The target is an HxlR-type helix-turn-helix protein from the Terrabacteria group. Its binding site consists of several helical stretches and neighbouring loops.

Target sequence: MAALQLCPKFEHAVHILGKRWTGLILWTLMSGPKRFSEIEAVIPVSGRLLSERLKELESEGLVTREVFPEVPVRVVYSLTPKGQAMEPILAAIQKWAERWG

The binder is a nanobody, whose three binding loops are called CDR1, CDR2 and CDR3.

Starting sequence: EVQLVESGGGLVQPGGSLRLSCTASGMSSFFLIIGWYRQAPGNQRELAATISMFGKTNYADSVKGRFTISRDKNTVYLQMNSLKPEDTAVYYCHLVKILFGSGEYDYWGQGTQVTVSS

The two are predicted to dock like this:
């Protein structure tokens, strides 16, 4: 019988941020909507893995993909209100990394 | 706040080399992207080369293989080799930062002239 058991919600949140590139993708989107190529220009991640992470973030309700009917069609990724709510967490990570990194 | 100071421009013959530098005062280690744009007379300002805070480099097709961007702390360098007359332009340092709670900010240097003449 386990003496300690993590809250599933807390464990899930830590797991999301702990996946490679996920925190950096969220950080990159904090300043506003970005196209796939604009995220790829910042993060040294393969296009395949970036696509996989973005799909995971969409399924978690943290990121949304929007299609604008322009010529050519403009597709952008942005943070949902749920995703934007992670801003204080990412800011704290940044401050910690600047001090201790 | 953040100030960008470029240097290294000048007059050079075709085939020659120049090394531009941009020193960013007030820059933290946390920025989105920094690099160089260039503007020839009568043209729009265009990207030449960028480097992200994570080391990801990007180049315009017109300069690939000839220009190399690198960064050392708060200074970014553009090594320009095999220069051509069409590389003649004012080169501007450009920094993009994210400030939590405030959004995204662009910073531009004053520019440094590069002239490639036969």
């Amino acid at each position: 019988m386990a003496a300690l058991q993590l809250c599933p919600k807390f464990e899930h949140a830590v797991h999301i941020l702990g996946k490679r590139w996920t925190g950096l993708i969220l950080w990159t989107l904090m300043s506003g909507p970005k196209r796939f190529s604009e995220i790829e220009a910042v993060i040294p991640v393969s296009g395949r893995l970036l696509s996989e992470r973005l799909k995971e973030l969409e399924s978690e309700g943290l990121v949304t993909r929007e299609v604008f009917p322009e010529v050519p069609v403009r597709v952008v990724y942005s943070l949902t209100p749920k995703g934007q709510a992670m801003e204080p967490i990412l800011a704290a990570i940044q401050k910690w990394a600047e001090r201790w990194g | 706040e953040v100030q960008l100071v470029e240097s290294g421009g000048g007059l050079v013959q075709p085939g020659g080399s120049l090394r531009l530098s941009c020193t960013a005062s007030g820059m933290s280690s946390f920025f989105l992207i920094i690099g160089w744009y260039r503007q020839a007379p009568g043209n729009q300002r265009e990207l030449a080369a960028t480097i992200s805070m994570f080391g990801k480099t990007n180049y315009a097709d017109s300069v690939k293989g000839r220009f190399t961007i690198s960064r050392d702390k708060n200074t970014v360098y553009l090594q320009m080799n095999s220069l051509k007359p069409e590389d003649t332009a004012v080169y501007y340092c450009h920094l993009v930062k994210i400030l939590f709670g405030s959004g995204e900010y662009d910073y531009w240097g004053q520019g440094t002239q590069v002239t490639v003449s036969s």

All structures and outcomes here are model-based predictions, untested by experiment. Numbering runs sequentially along each chain, with no antibody scheme. Each variant is built on and compared with the best design so far. Replaced residues always belong to the binder, and their contact partners to the target.

Problem: A variant has isoleucine in place of Ser52, lysine in place of Phe100 and aspartate in place of Glu104. In CDR2, Ser52 hydrogen-bonds to the Val42 backbone. In CDR3, Phe100 rests against Trp27, Met30, Glu87, Leu90, Ala91 and Gln94, while Glu104 bonds to Ser31 and Lys34. Should we worry about binding?

Solution: Yes, it is predicted to worsen greatly, and no reliable pose emerges. A charge on that largely nonpolar patch may be costly, but the replacements cannot be judged separately.

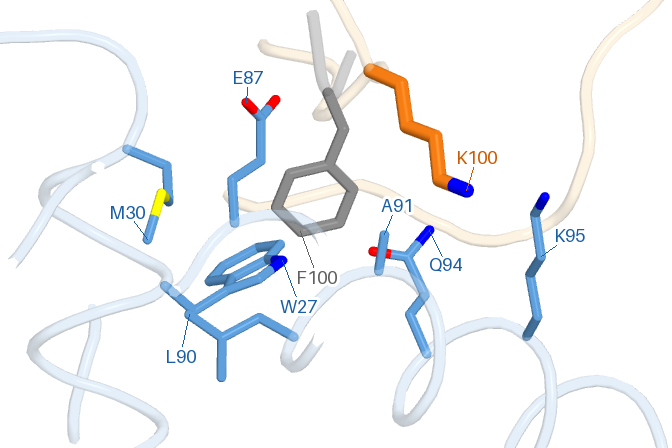
Lysine (orange) in place of Phe100 (gray), overlaid on the earlier pose, with target residues including Trp27, Met30 and Leu90 in blue. Each close-up shows one of several predicted models, with close polar atoms joined by dashes; some don't hold up in repeat predictions, and the text doesn't count them.

Problem: Ile33 in CDR1 only grazes Ala41, and Ser52 sits against Val42. Would leucine in place of Ile33, with threonine in place of Ser52, be a gain or a loss?

Solution: A predicted loss. Both replacements are conservative, and the uncertain pose offers no explanation.

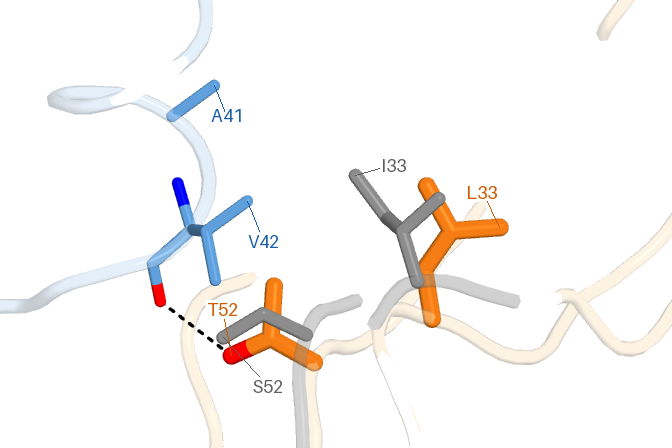
Threonine in place of Ser52 and leucine in place of Ile33, with target Ala41 and Val42.

Problem: Met53 in CDR2 leans on Trp27. Would valine in place of Met53 compromise the binder's hold?

Solution: Yes, the predicted hold loosens. The new contacts are unclear, but short, branched valine may fail to reach the tryptophan ring.

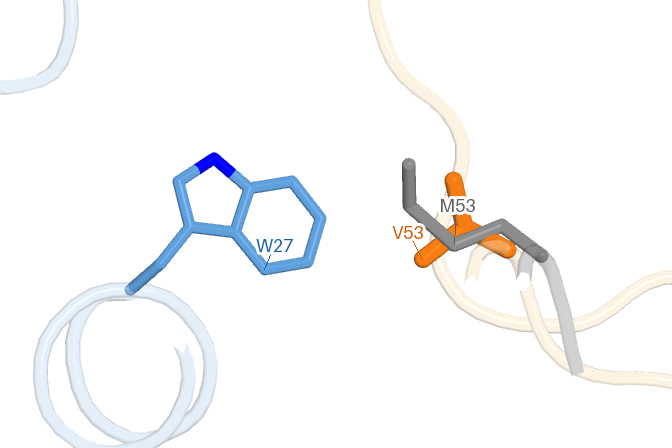
Valine in place of Met53, with target Trp27.

Problem: Ser52 bonds to Val42, and the backbone of Gly101 in CDR3 bonds to Glu87. True or false: threonine in place of Ser52, with arginine in place of Gly101, weakens binding.

Solution: True, predicted binding is far weaker, with no dependable pose. Threonine's extra methyl group or arginine's bulk could crowd the interface.

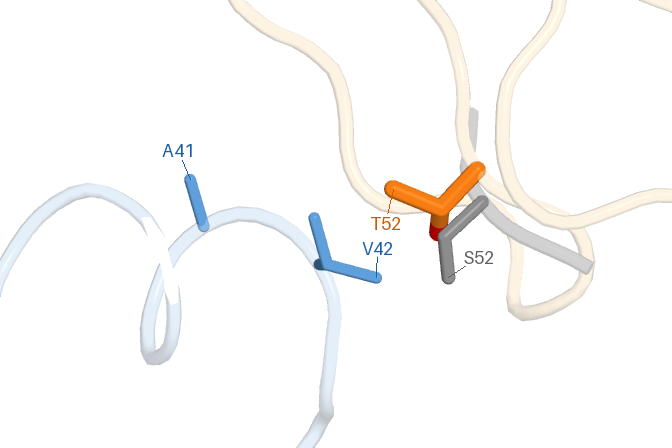
Threonine in place of Ser52, with target Ala41 and Val42.

Problem: Phe54 in CDR2 nestles among Leu24, Trp27, Val42 and Pro44, and Gly101 bonds to Glu87. How does valine in place of Phe54, with glutamine in place of Gly101, change affinity?

Solution: It lowers predicted affinity sharply, leaving the binder's placement uncertain. Valine may underfill this hydrophobic patch, though glutamine could share the blame.

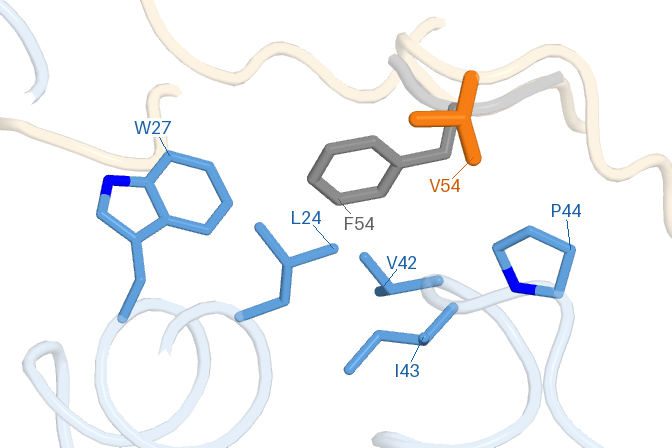
Valine in place of Phe54, overlaid on the earlier pose, with target Leu24, Trp27, Val42 and Pro44.

Problem: Ser29 in CDR1 just brushes Glu98. Does leucine in place of Ser29 raise binding?

Solution: No, it lowers predicted binding. Leucine also only brushes Glu98, while the binder's Ile33 gains contact with Val42 and its Phe30 loses contact with Trp27. CDR1 may have shifted unfavorably.

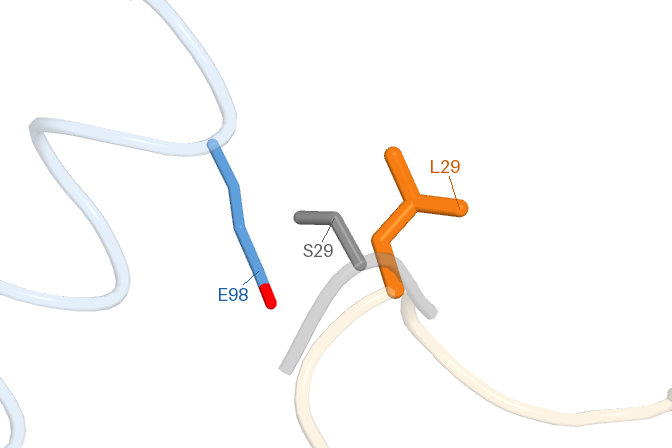
Leucine in place of Ser29, with target Glu98.

Problem: Phe100 covers the patch around Trp27, Met30 and Leu90. Should we fear that isoleucine in place of Phe100 wrecks binding?

Solution: No, predicted binding stays about the same. Isoleucine keeps Trp27, Glu87, Leu90 and Ala91 but gives up Met30 and Gln94, and the binder's Leu32 leaves Thr28. An aromatic ring seems dispensable here. With no gain, the starting design remains the best so far.

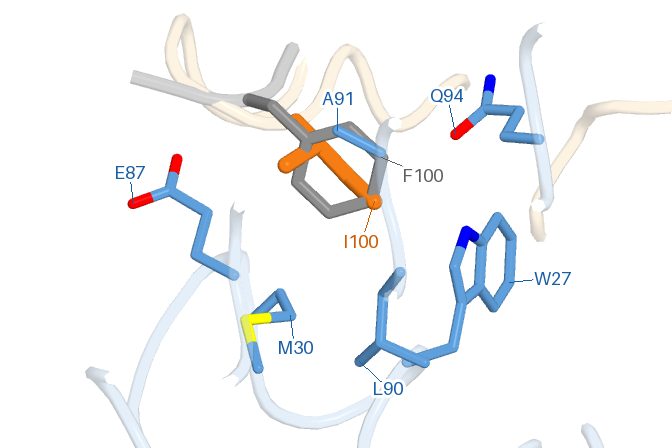
Isoleucine in place of Phe100, with target Trp27, Met30, Glu87, Leu90, Ala91 and Gln94.

Problem: In CDR1, Ser28 skims Glu98, and Phe30 lies against Trp27, Gln94, Ala97 and Glu98. Glu104 pairs with Lys34. Would lysine in place of Ser28, leucine in place of Phe30 and serine in place of Glu104 be a gain or a loss?

Solution: A large predicted loss, without a trustworthy pose. Removing the ring and removing the negative charge are both plausible causes.

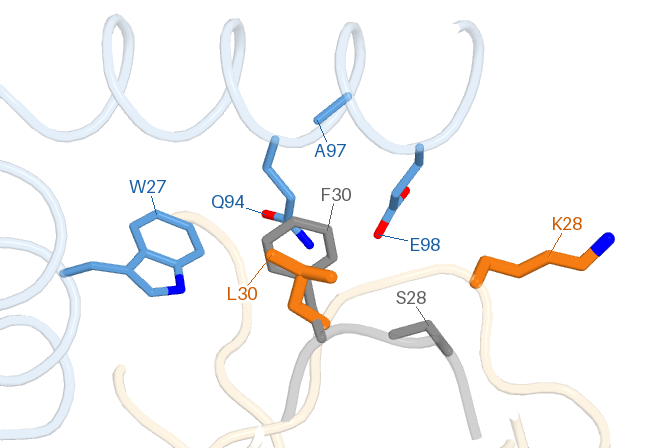
Leucine in place of Phe30 and lysine in place of Ser28, with target Trp27, Gln94, Ala97 and Glu98.

Problem: Phe30 reaches from Trp27 to Glu98, and Ser52 bonds to the Val42 backbone. Would leucine in place of Phe30, with phenylalanine in place of Ser52, compromise the hold?

Solution: Yes, the model predicts a severe loss and settles on no clear pose. Phenylalanine lacks serine's hydroxyl and needs much more room, while leucine may cover less surface than the ring it replaces.

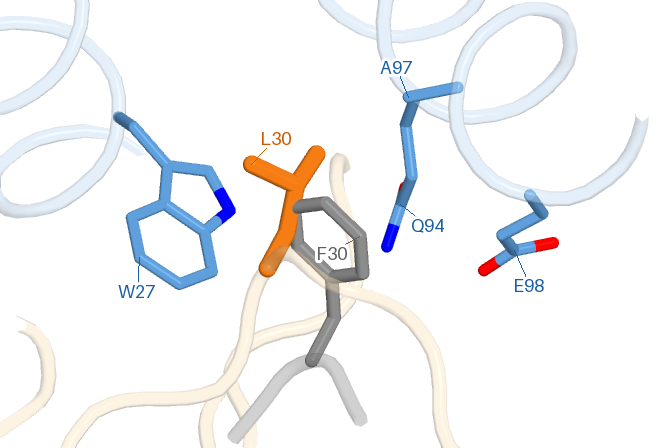
Leucine in place of Phe30, with target Trp27, Gln94, Ala97 and Glu98.

Problem: Glu104 hydrogen-bonds to Ser31 and forms a salt bridge with Lys34. True or false: threonine in place of Glu104 makes a weaker binder.

Solution: True, it is predicted to be far weaker. The pose is uncertain, but short, neutral threonine cannot form a salt bridge, which suggests that glutamate's charge and reach matter.

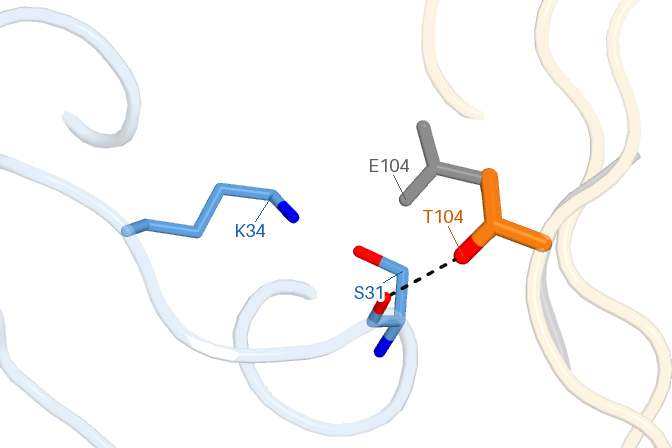
Threonine in place of Glu104, with target Ser31 and Lys34.

Problem: Asn58 in CDR2 touches Ala41 and hydrogen-bonds to its backbone. How does phenylalanine in place of Asn58 change affinity?

Solution: Predicted affinity falls. No firm contacts can be assigned, but the likely cost is the hydrogen bond, which a phenyl ring cannot supply.

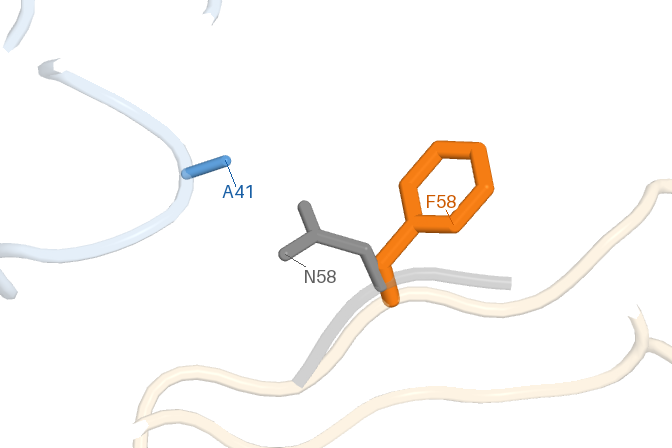
Phenylalanine in place of Asn58, with target Ala41.

Problem: In CDR2, Ser52 and Lys56 bond to the backbones of Val42 and Glu40, respectively. Does leucine in place of Ser52, with isoleucine in place of Lys56, raise binding?

Solution: No, predicted binding drops steeply, and the pose is unresolved. These nonpolar side chains presumably leave the target's backbone without hydrogen-bond partners.

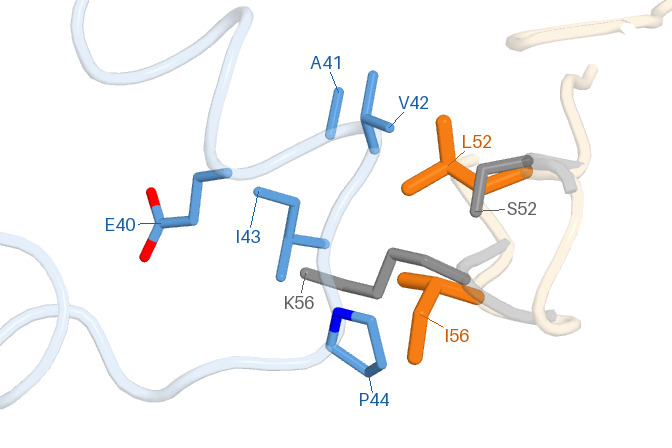
Isoleucine in place of Lys56 and leucine in place of Ser52, overlaid on the earlier pose, with target Glu40 through Pro44.

Problem: Phe54 contacts Leu24, Trp27, Val42 and Pro44. Is leucine in place of Phe54 cause for worry?

Solution: Yes, binding is predicted to worsen. Although the new contacts are uncertain, hydrophobicity alone seems insufficient, and the patch may need a broad ring. The starting design is still the best so far.

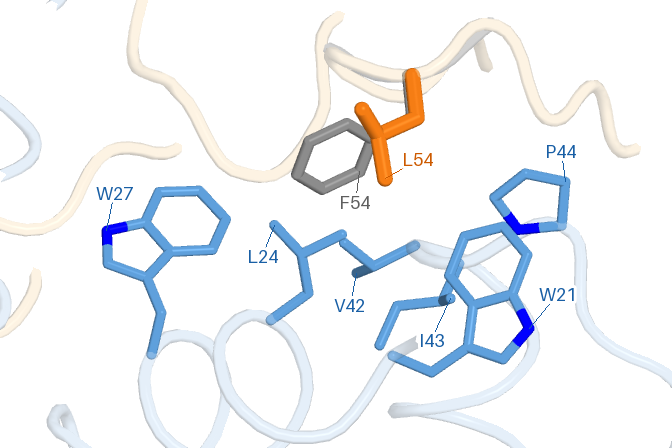
Leucine in place of Phe54, with target residues including Leu24, Trp27, Val42 and Pro44.

Problem: Ile33 grazes Ala41, Ile98 in CDR3 touches Trp27, Thr28 and Ser31, and Phe100 covers the Leu90 patch. Would phenylalanine in place of Ile33, glutamine in place of Ile98 and methionine in place of Phe100 be a gain or a loss?

Solution: A predicted gain, and all three carry forward. Phe33 presses against Ala41 and Val42. Gln98 touches Trp27, Met30 and Ser31, and hydrogen-bonds to the backbones of Trp27 and Ser31 and to the Ser31 side chain. Met100 keeps the old ring's partners except Gln94. Elsewhere, the binder's Leu32 leaves Thr28 and its Gly101 loses the bond to Glu87. Fuller packing and new hydrogen bonds may outweigh these losses, but no single replacement can take the credit.

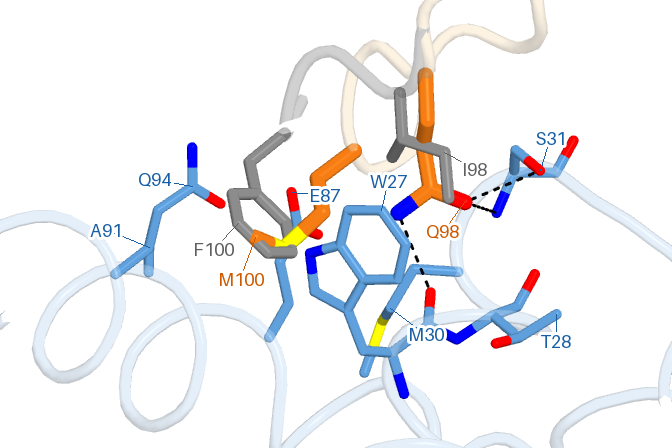
Methionine in place of Phe100 and glutamine in place of Ile98, with target residues including Trp27, Met30, Ser31 and Glu87.

Problem: Val96 and Tyr105 in CDR3 make no lasting contact with the target. Would lysine in place of Val96, with valine in place of Tyr105, compromise the hold?

Solution: Unlikely; the predicted hold tightens, and both are kept. Neither new residue steadily touches the target, and the binder's Gln98 loses its bond to the Ser31 side chain, so the contacts do not explain the gain.

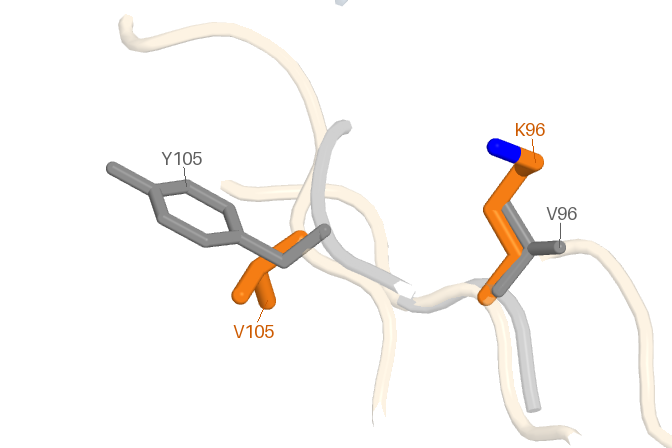
Lysine in place of Val96 and valine in place of Tyr105, with no target residue near enough to draw.

Problem: Gly101 now makes a backbone-to-backbone hydrogen bond with Met30. True or false: alanine in place of Gly101 weakens binding.

Solution: False, predicted binding strengthens, and alanine is kept. Its backbone bonds to Glu87, while the binder's Gln98 loses contact with Met30 and its Met100 with Trp27. Being less flexible than glycine, alanine may steady the loop.

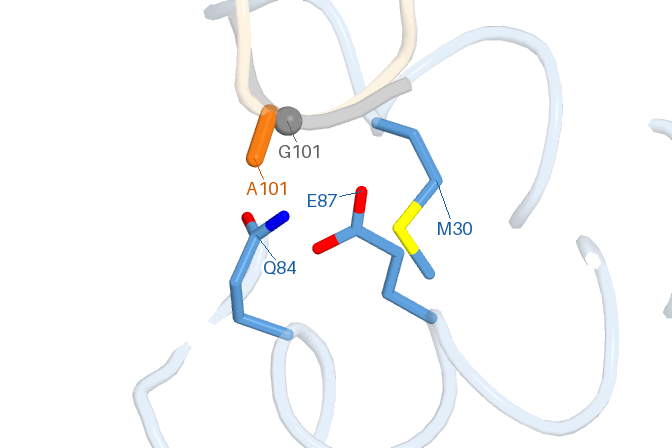
Alanine in place of Gly101, with target Met30, Gln84 and Glu87.

This last variant is the best overall, carrying Phe33, Lys96, Gln98, Met100, Ala101 and Val105. It is predicted to bind far better than the starting design, and its interface is modelled with confidence.

Final sequence: EVQLVESGGGLVQPGGSLRLSCTASGMSSFFLFIGWYRQAPGNQRELAATISMFGKTNYADSVKGRFTISRDKNTVYLQMNSLKPEDTAVYYCHLKKQLMASGEVDYWGQGTQVTVSS

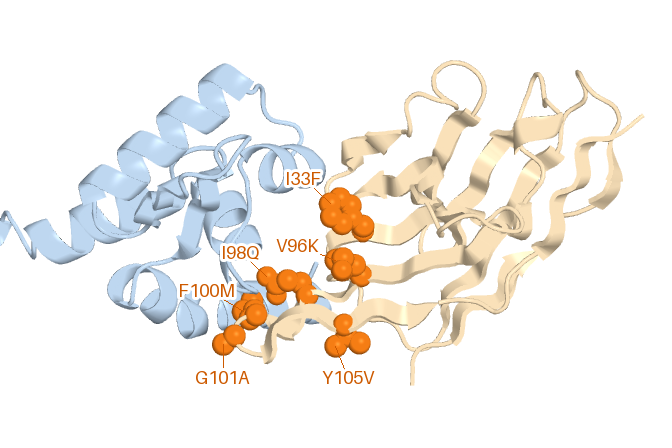
The final complex, with the target pale blue, the binder pale orange and the replaced side chains as orange spheres.

The predictions favor a binder that surrounds the target's Trp27 and Val42 with large hydrophobic side chains, here Phe30, Leu32, Phe33, Met53 and Phe54. They also favor polar partners for the target's backbone, supplied by Ser52, Lys56, Asn58 and Gln98, and a glutamate at binder position 104 facing Ser31 and Lys34. Binder position 100 accepts several nonpolar side chains, and 101 prefers alanine to glycine. Phe33, Gln98 and Met100 are supported only as a group, as are Lys96 and Val105.

On the binder, the predictions argue against shrinking Met53 or Phe54, removing the charge of Glu104, or putting bulky nonpolar residues in place of Ser29 or Asn58. Replacing Ser52 or Phe30, adding a charge at 100, or putting a long side chain at 101 also looks risky, though these appear only in combination with other replacements.